# A nanobody against the flagellar chaperone FlgA

The target was FlgA, the flagellar basal body P-ring formation chaperone of Brevundimonas sp., or possibly one domain of it: GMSARRALRAGQAISLRDLTTPVVIARNDMVEVLYQDNGIELTITGRAQRQAAVGEVVQVMNLQSNRTIEAVAVAPGRALAGPAALAMRTP

The starting binder was a nanobody (VHH): QVQLVESGGALVQPGGSLRLSCAASGFTDPIYLMRWYRQAPGKEREWVAGMFVYSGKTSYEDSVKGRFTISRDDARNTVYLQMNSLKPEDTAVYYCNVISYRSYWGQGTQVTVSS

This is the structural model for those sequences.
Amino acid sequence: GMSARRALRAGQAISLRDLTTPVVIARNDMVEVLYQDNGIELTITGRAQRQAAVGEVVQVMNLQSNRTIEAVAVAPGRALAGPAALAMRTP
Amino acid sequence: QVQLVESGGALVQPGGSLRLSCAASGFTDPIYLMRWYRQAPGKEREWVAGMFVYSGKTSYEDSVKGRFTISRDDARNTVYLQMNSLKPEDTAVYYCNVISYRSYWGQGTQVTVSS
């Protein structure tokens, strides 16, 4: 289906896709990540290490440092990081 | 120009209900998340509930699941927090938070749950 994690039944993908949250970040997409932690707020830009639907965790690699940060996908090209963002992730 | 105005905070007895409102105005960029936070005296501000605007999905902190409901009135650009079965530990200033291209915060509204 629209996510690699559900590639199990290609012939049946149409009904599962009708019920799934939209994928908004593709692997290698440039993603803007807003990090928030109790009064600290900053934005980083990085490259998504996997695809993600809204609410799913995606690792985003900071292009300058090559370090990754966990973020939660919220919209096309956009993710949120920090403790409260992780609490909102879907299982 | 961006404004978030919370209202609905009050003094209520345990077991009671309140509905908080957050009126959002002045946004010219897309809104991605609408959230409620709270801060009790002497504690750090904590996330309570949130809504992913793009999908409509909601999420809740464990202690409020089943008691609190976040919702949105698309026509009025207003976010609500319906709080049922209130407990003394829910006493806090409640803040509206909106994520667009950056984070925006309201002024807070006081909720007090006391006998």

The site centred on a hydrophobic patch formed by target V54, V72, V74, L80 and the helical M88, with polar residues including Q36, E41 and R78 around it. The nanobody covered the patch with CDR1, CDR2 and framework W47, while CDR3 supplied hydrogen bonds.

All structures and changes in binding came from computation, not experiment. Numbering is sequential along each chain, and residues belong to the binder unless marked as the target's. Each variant was built from and compared with the reference, the best design up to that point.

## Y32F, L33N and Y54G

In CDR1, Y32 lay against target V74, A75 and R78, and L33 against target V74, L80 and M88. Y54 in CDR2 met target P22, V24 and P76. The variant was a far poorer predicted binder and could not be placed reliably. Losing nonpolar surface at positions 33 and 54 plausibly contributed.

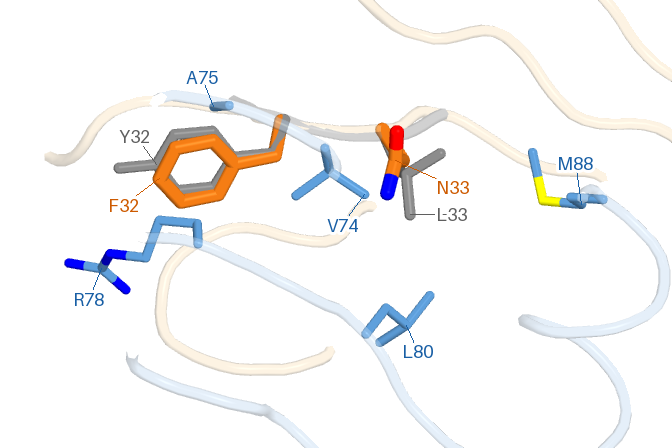
Y32F and L33N overlaid on the reference pose, with old side chains gray, new ones orange, and target V74, R78, L80 and M88 blue. The close-ups each come from a single predicted structure, whose polar contacts are dashed; some don't hold up in repeat predictions, and the text doesn't count them.

## Y54D, S55T and S100R

Y54 lay by target P22 and P76, S55 touched target V54, and S100 had no steady partner. This combination underperformed in silico. T55 kept its contact, but D54 only grazed target V54 and R100 remained unengaged. Y101 gained target R78, while F52 lost target V74 and S103 its bond to target E41. Aspartate probably suited the nonpolar surroundings poorly.

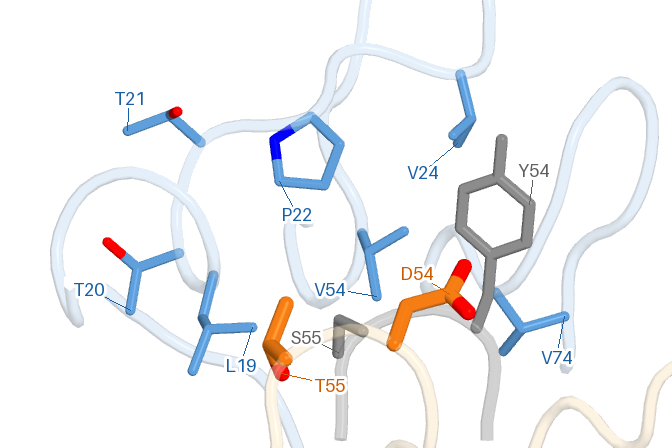
Y54D and S55T near target P22, V24 and V54.

## F52P and S59I

F52 in CDR2 sat among target V54, G55, V72, V74 and M88, whereas S59 brushed target A87 and M88. The calculation strongly disfavored the pair and yielded no dependable pose. Proline may have both vacated the patch and distorted the loop.

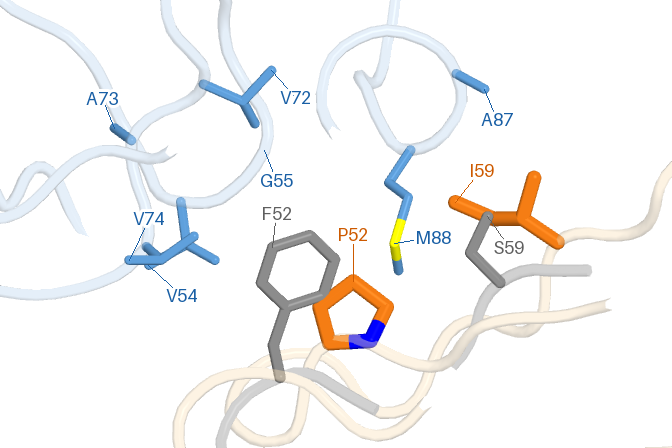
F52P and S59I with target V54, V72, V74 and M88.

## I99S

I99 in CDR3 made only glancing contact with target L34 and Q36. The serine variant was far inferior by the score, with no clear binding mode. Such light contacts did not explain the loss, though a large nonpolar side chain might have supported the loop or excluded water.

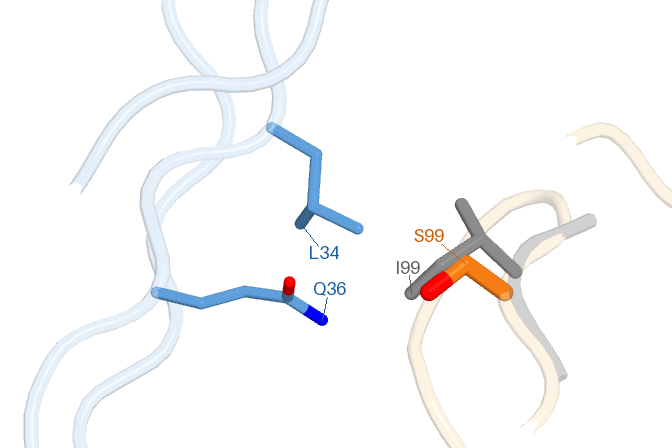
I99S beside target L34 and Q36.

## F52D and S103K

F52 occupied the hydrophobic patch, and S103 hydrogen-bonded to target Q36 and E41. The variant underperformed badly in silico, leaving its position uncertain. Burying a carboxylate among valines would be costly, and lysine may have disrupted the serine's bonds.

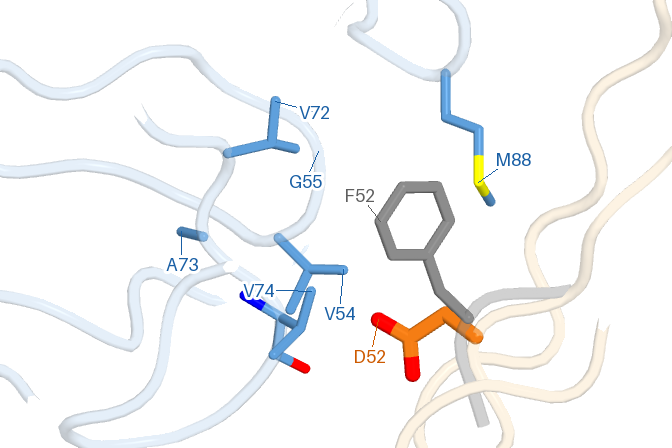
F52D overlaid on the reference pose, among target V54, V72, V74 and M88.

## L33W and F52W

L33 and F52 both rested on target V74 and M88. The double mutation gave a much poorer predicted binder that lacked a convincing pose. Although hydrophobic, two indole rings were probably too large for the shared space.

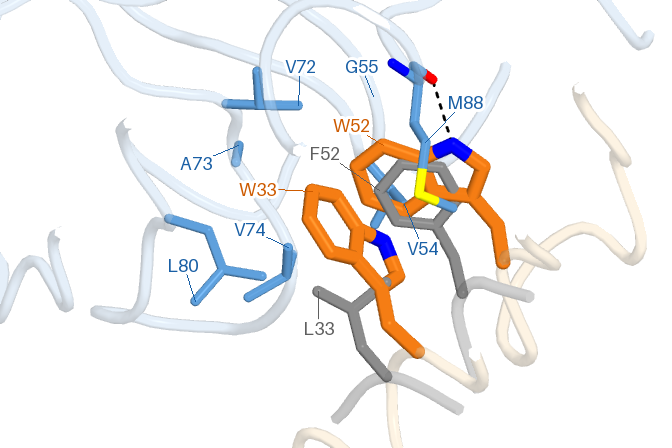
L33W and F52W facing target V72, V74, L80 and M88.

## Y32A and Y54K

Y32 covered target V74, A75 and R78, and Y54 covered target P22, V24 and P76. Their replacement was heavily disfavored by the calculation, and no reliable complex emerged. Removing both rings presumably sacrificed packing while bringing a charge near nonpolar surface.

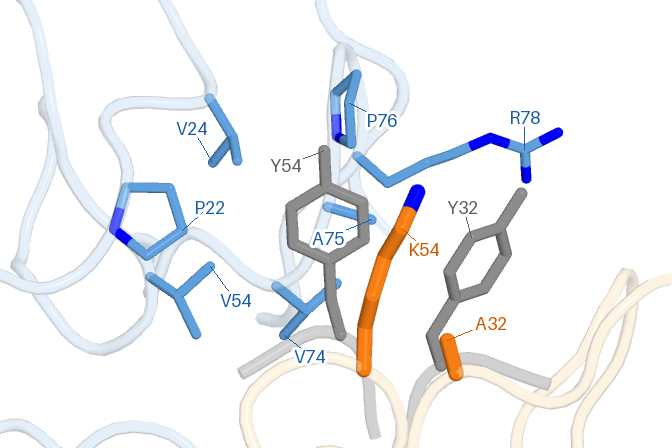
Y32A and Y54K overlaid on the reference pose, near target P22, A75, P76 and R78.

## I99Y and Y101R

I99 skimmed target L34 and Q36, while Y101 had no lasting contact. The variant outperformed the starting design in silico and became the reference. Y99 settled against target L34 and V74, and R101 lightly touched target E32 and R78, although S103 lost its backbone hydrogen bond to target E41. The ring's reach may have helped, but neither mutation was tested alone.

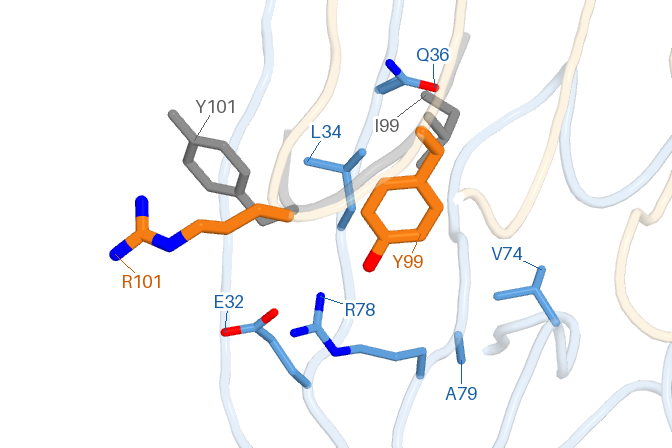
I99Y and Y101R with target E32, L34, V74 and R78.

## Y54I

In the new reference, Y54 contacted target P22, V24, V54 and P76. Isoleucine made a better predicted binder and was carried forward. I54 nestled against target V54 and A75, and R101 gained a backbone hydrogen bond to target R78. A compact hydrophobic group apparently fitted here better than the broad ring.

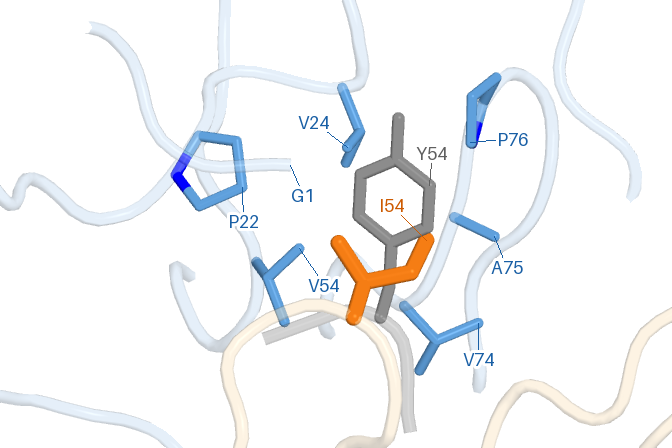
Y54I among target P22, V54, A75 and P76.

## L33V, S55Y and R101Y

L33 touched target L80 and M88, S55 touched target V54, and R101 bonded to target R78. By the score, the variant was inferior. These contacts survived, with V33 adding target V74 and Y55 adding target P22. However, I54 lost its packing and K57 its hydrogen bond to target T21, suggesting that the bulky Y55 displaced its neighbours.

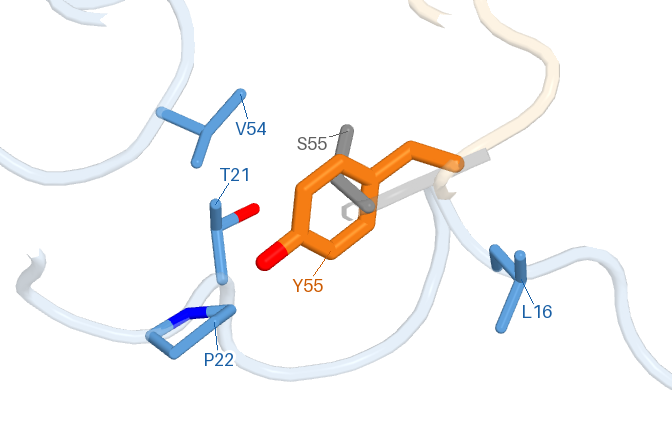
S55Y near target T21, P22 and V54.

## L33F and G50W

L33 leaned on target L80 and M88, and G50 just reached that methionine. The calculation disfavored this variant by a wide margin, and its placement was unresolved. The added rings probably crowded target M88.

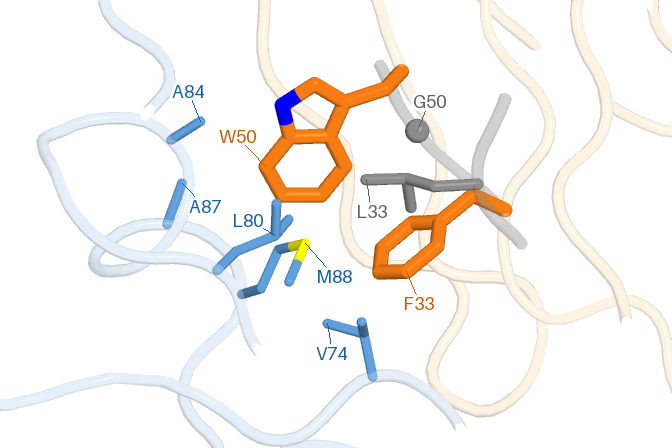
L33F and G50W beside target L80, A84 and M88.

## G50R and S55G

G50 lay at the edge of contact with target M88, and S55 adjoined target V54. A far poorer predicted binder resulted, without a trustworthy pose. Position 50 may have lacked room for arginine, and a new glycine could have loosened CDR2.

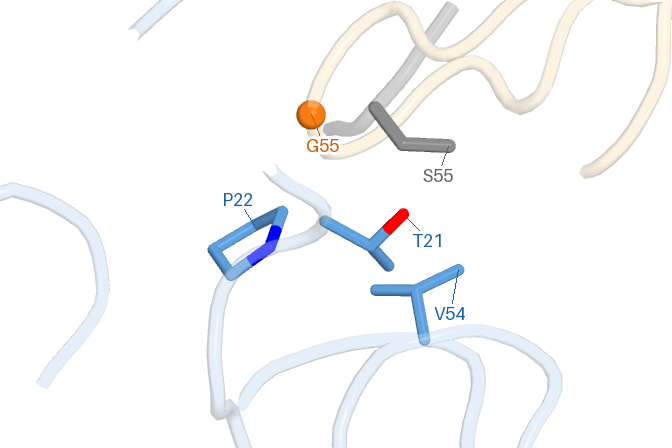
S55G with target T21, P22 and V54.

## L33W, S59L and Y99L

L33 met target L80 and M88, S59 met target M88, and Y99 spanned target L34, V74, R78 and L80. The variant underperformed severely in silico and had no well-defined pose. Every aromatic substitution at position 33 had accompanied a large loss, hinting at a size limit, though none was isolated.

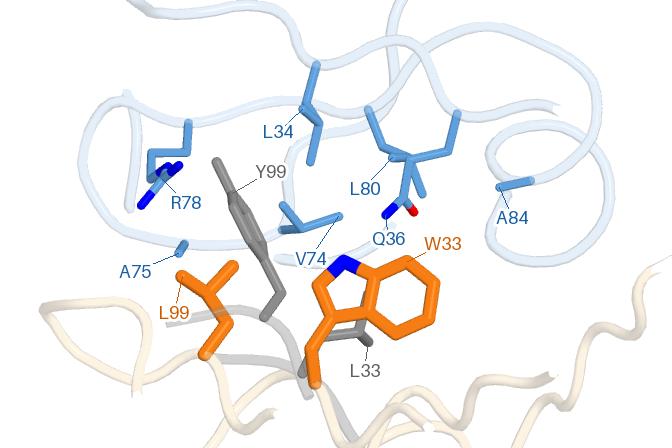
L33W and Y99L near target L34, V74, R78 and L80.

## M34I, R35I and M51L

R35 hydrogen-bonded to target Q36 and lay against target M88. M51 grazed that methionine, and M34 had no steady partner. Favored by the calculation, this variant became the reference. I35 kept the contact with target M88, while I34 and L51 made no stable contact. Y37 now bonded to target Q36 as S103 released it, and L33 regained target V74, although E44 approached the like-charged target D37. Removing a charge beside the hydrophobic patch may have helped, as may internal repacking.

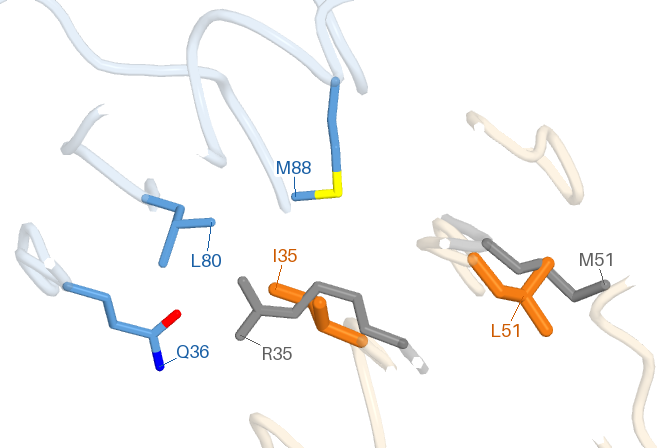
R35I and M51L with target Q36, L80 and M88.

## I35R and Y99I

Both mutations restored starting residues. I35 had touched target M88, while Y99 had contacted target L34 and R78 and hydrogen-bonded to target E32. The reversion was inferior by the score. R35 and S103 reclaimed target Q36 from Y37, L33 lost target V74, and I99 only brushed target L34 and Q36. The exchange suggested that position 35 governed which residues met target Q36.

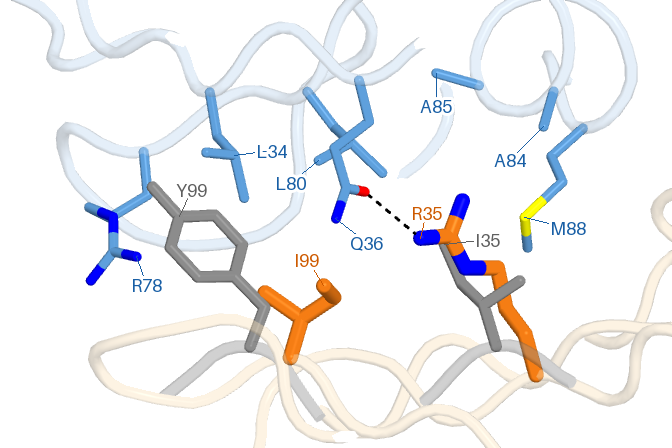
I35R and Y99I beside target L34, Q36, R78 and M88.

## L33P, S100A and R101F

L33 sat on target V74 and L80, while S100 and R101 made backbone hydrogen bonds to target R78. This was a much poorer predicted binder. P33 retained only target V74, and A100 kept its bond whereas F101 did not. Y32 lost target R78 and R45 its bond to target N38, though S59 gained one to the backbone of target A87. Proline may have deformed CDR1, compounding the reduced contact with target R78.

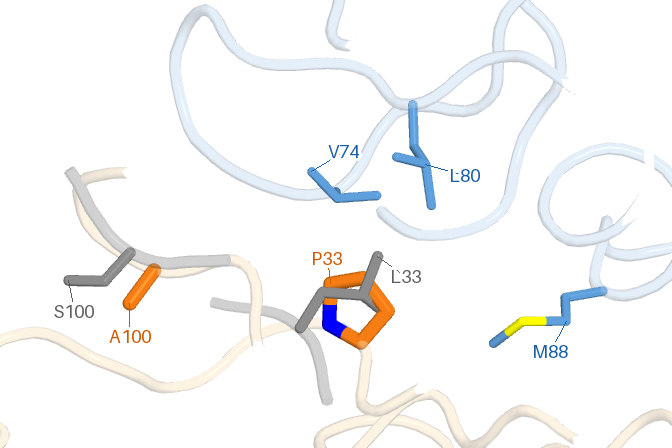
L33P and S100A, with target V74, L80 and M88.

## G50Y, I54Q and Y99K

G50 bordered target M88, I54 contacted target V54 and A75, and Y99 engaged target E32, L34 and R78. The calculation strongly disfavored the variant and left its orientation in doubt. Crowding at position 50 and polar groups on nonpolar surface were both plausible causes.

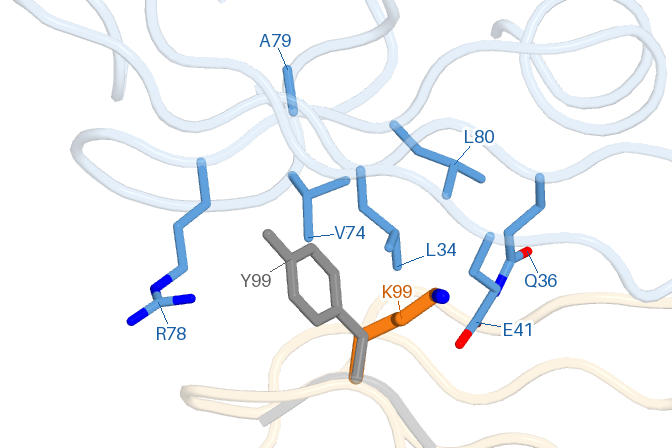
Y99K overlaid on the reference pose, near target L34, R78 and L80.

## Y32F, Y99I and S100G

Y32 touched target A75 and R78, Y99 met target E32, L34 and R78, and S100 made a backbone hydrogen bond to target R78. The variant was about level by the score, and the reference was retained. F32 kept target A75, I99 kept target L34, and G100 preserved the backbone bond. F52 gained target V74, while R45, R101 and S103 each lost a contact. Neither tyrosine seemed indispensable, which pointed tentatively to I35R as the liability in the earlier reversion.

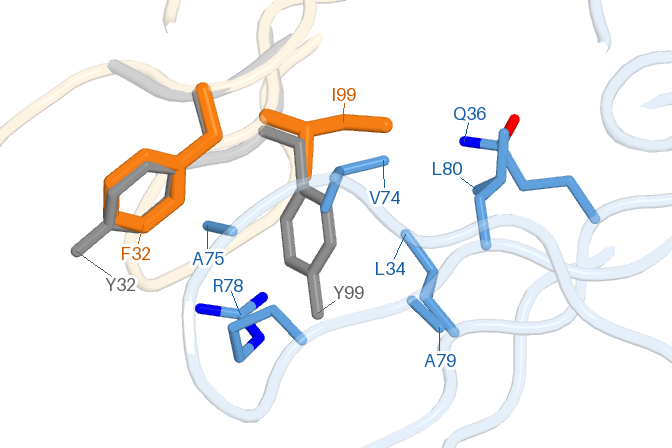
Y32F and Y99I with target L34, V74, A75 and R78.

## The final design

The best design carried M34I, R35I, M51L, Y54I, I99Y and Y101R. It was a far better predicted binder than the starting nanobody, with a confidently modelled interface.

Its sequence was: QVQLVESGGALVQPGGSLRLSCAASGFTDPIYLIIWYRQAPGKEREWVAGLFVISGKTSYEDSVKGRFTISRDDARNTVYLQMNSLKPEDTAVYYCNVYSRRSYWGQGTQVTVSS

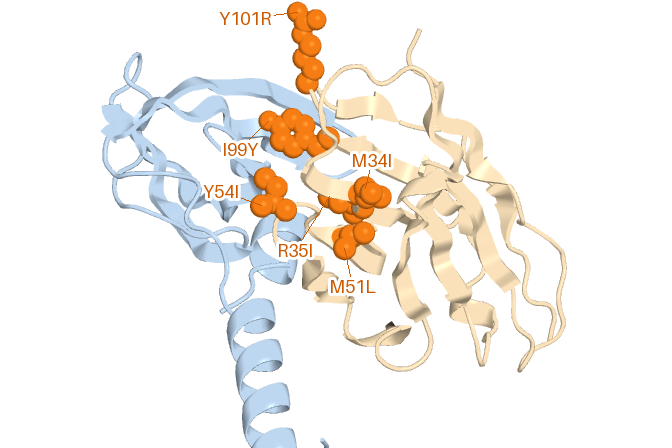
The final complex, with the target pale blue, the binder pale orange and the mutated side chains as orange spheres.

## What FlgA wants from a binder

The predictions favored closely fitted hydrophobic side chains over the central patch: leucine at 33 on target V74 and L80, phenylalanine at 52 on target V54, V72 and M88, and isoleucine at 54 on target V54 and A75. I35 and W47 also enclosed target M88. Position 99, beside target L34, accepted tyrosine or isoleucine but not serine, and position 32 accepted tyrosine or phenylalanine.

Around this core, the preferred model placed hydrogen bonds from Y37 and N97 to target Q36, from S103 and W105 to target E41, and from K57 to target T21, with backbone bonds linking CDR3 to target R78.

The predictions disfavored variants with aromatic, polar or proline residues at 33, large side chains at 50, replacements of F52, or glycine, charged or strongly polar residues at 54. Because those mutations came in combinations, their individual costs remained inferences. Overall, the calculations favored nonpolar side chains sized to the patch, with charges kept to its edge.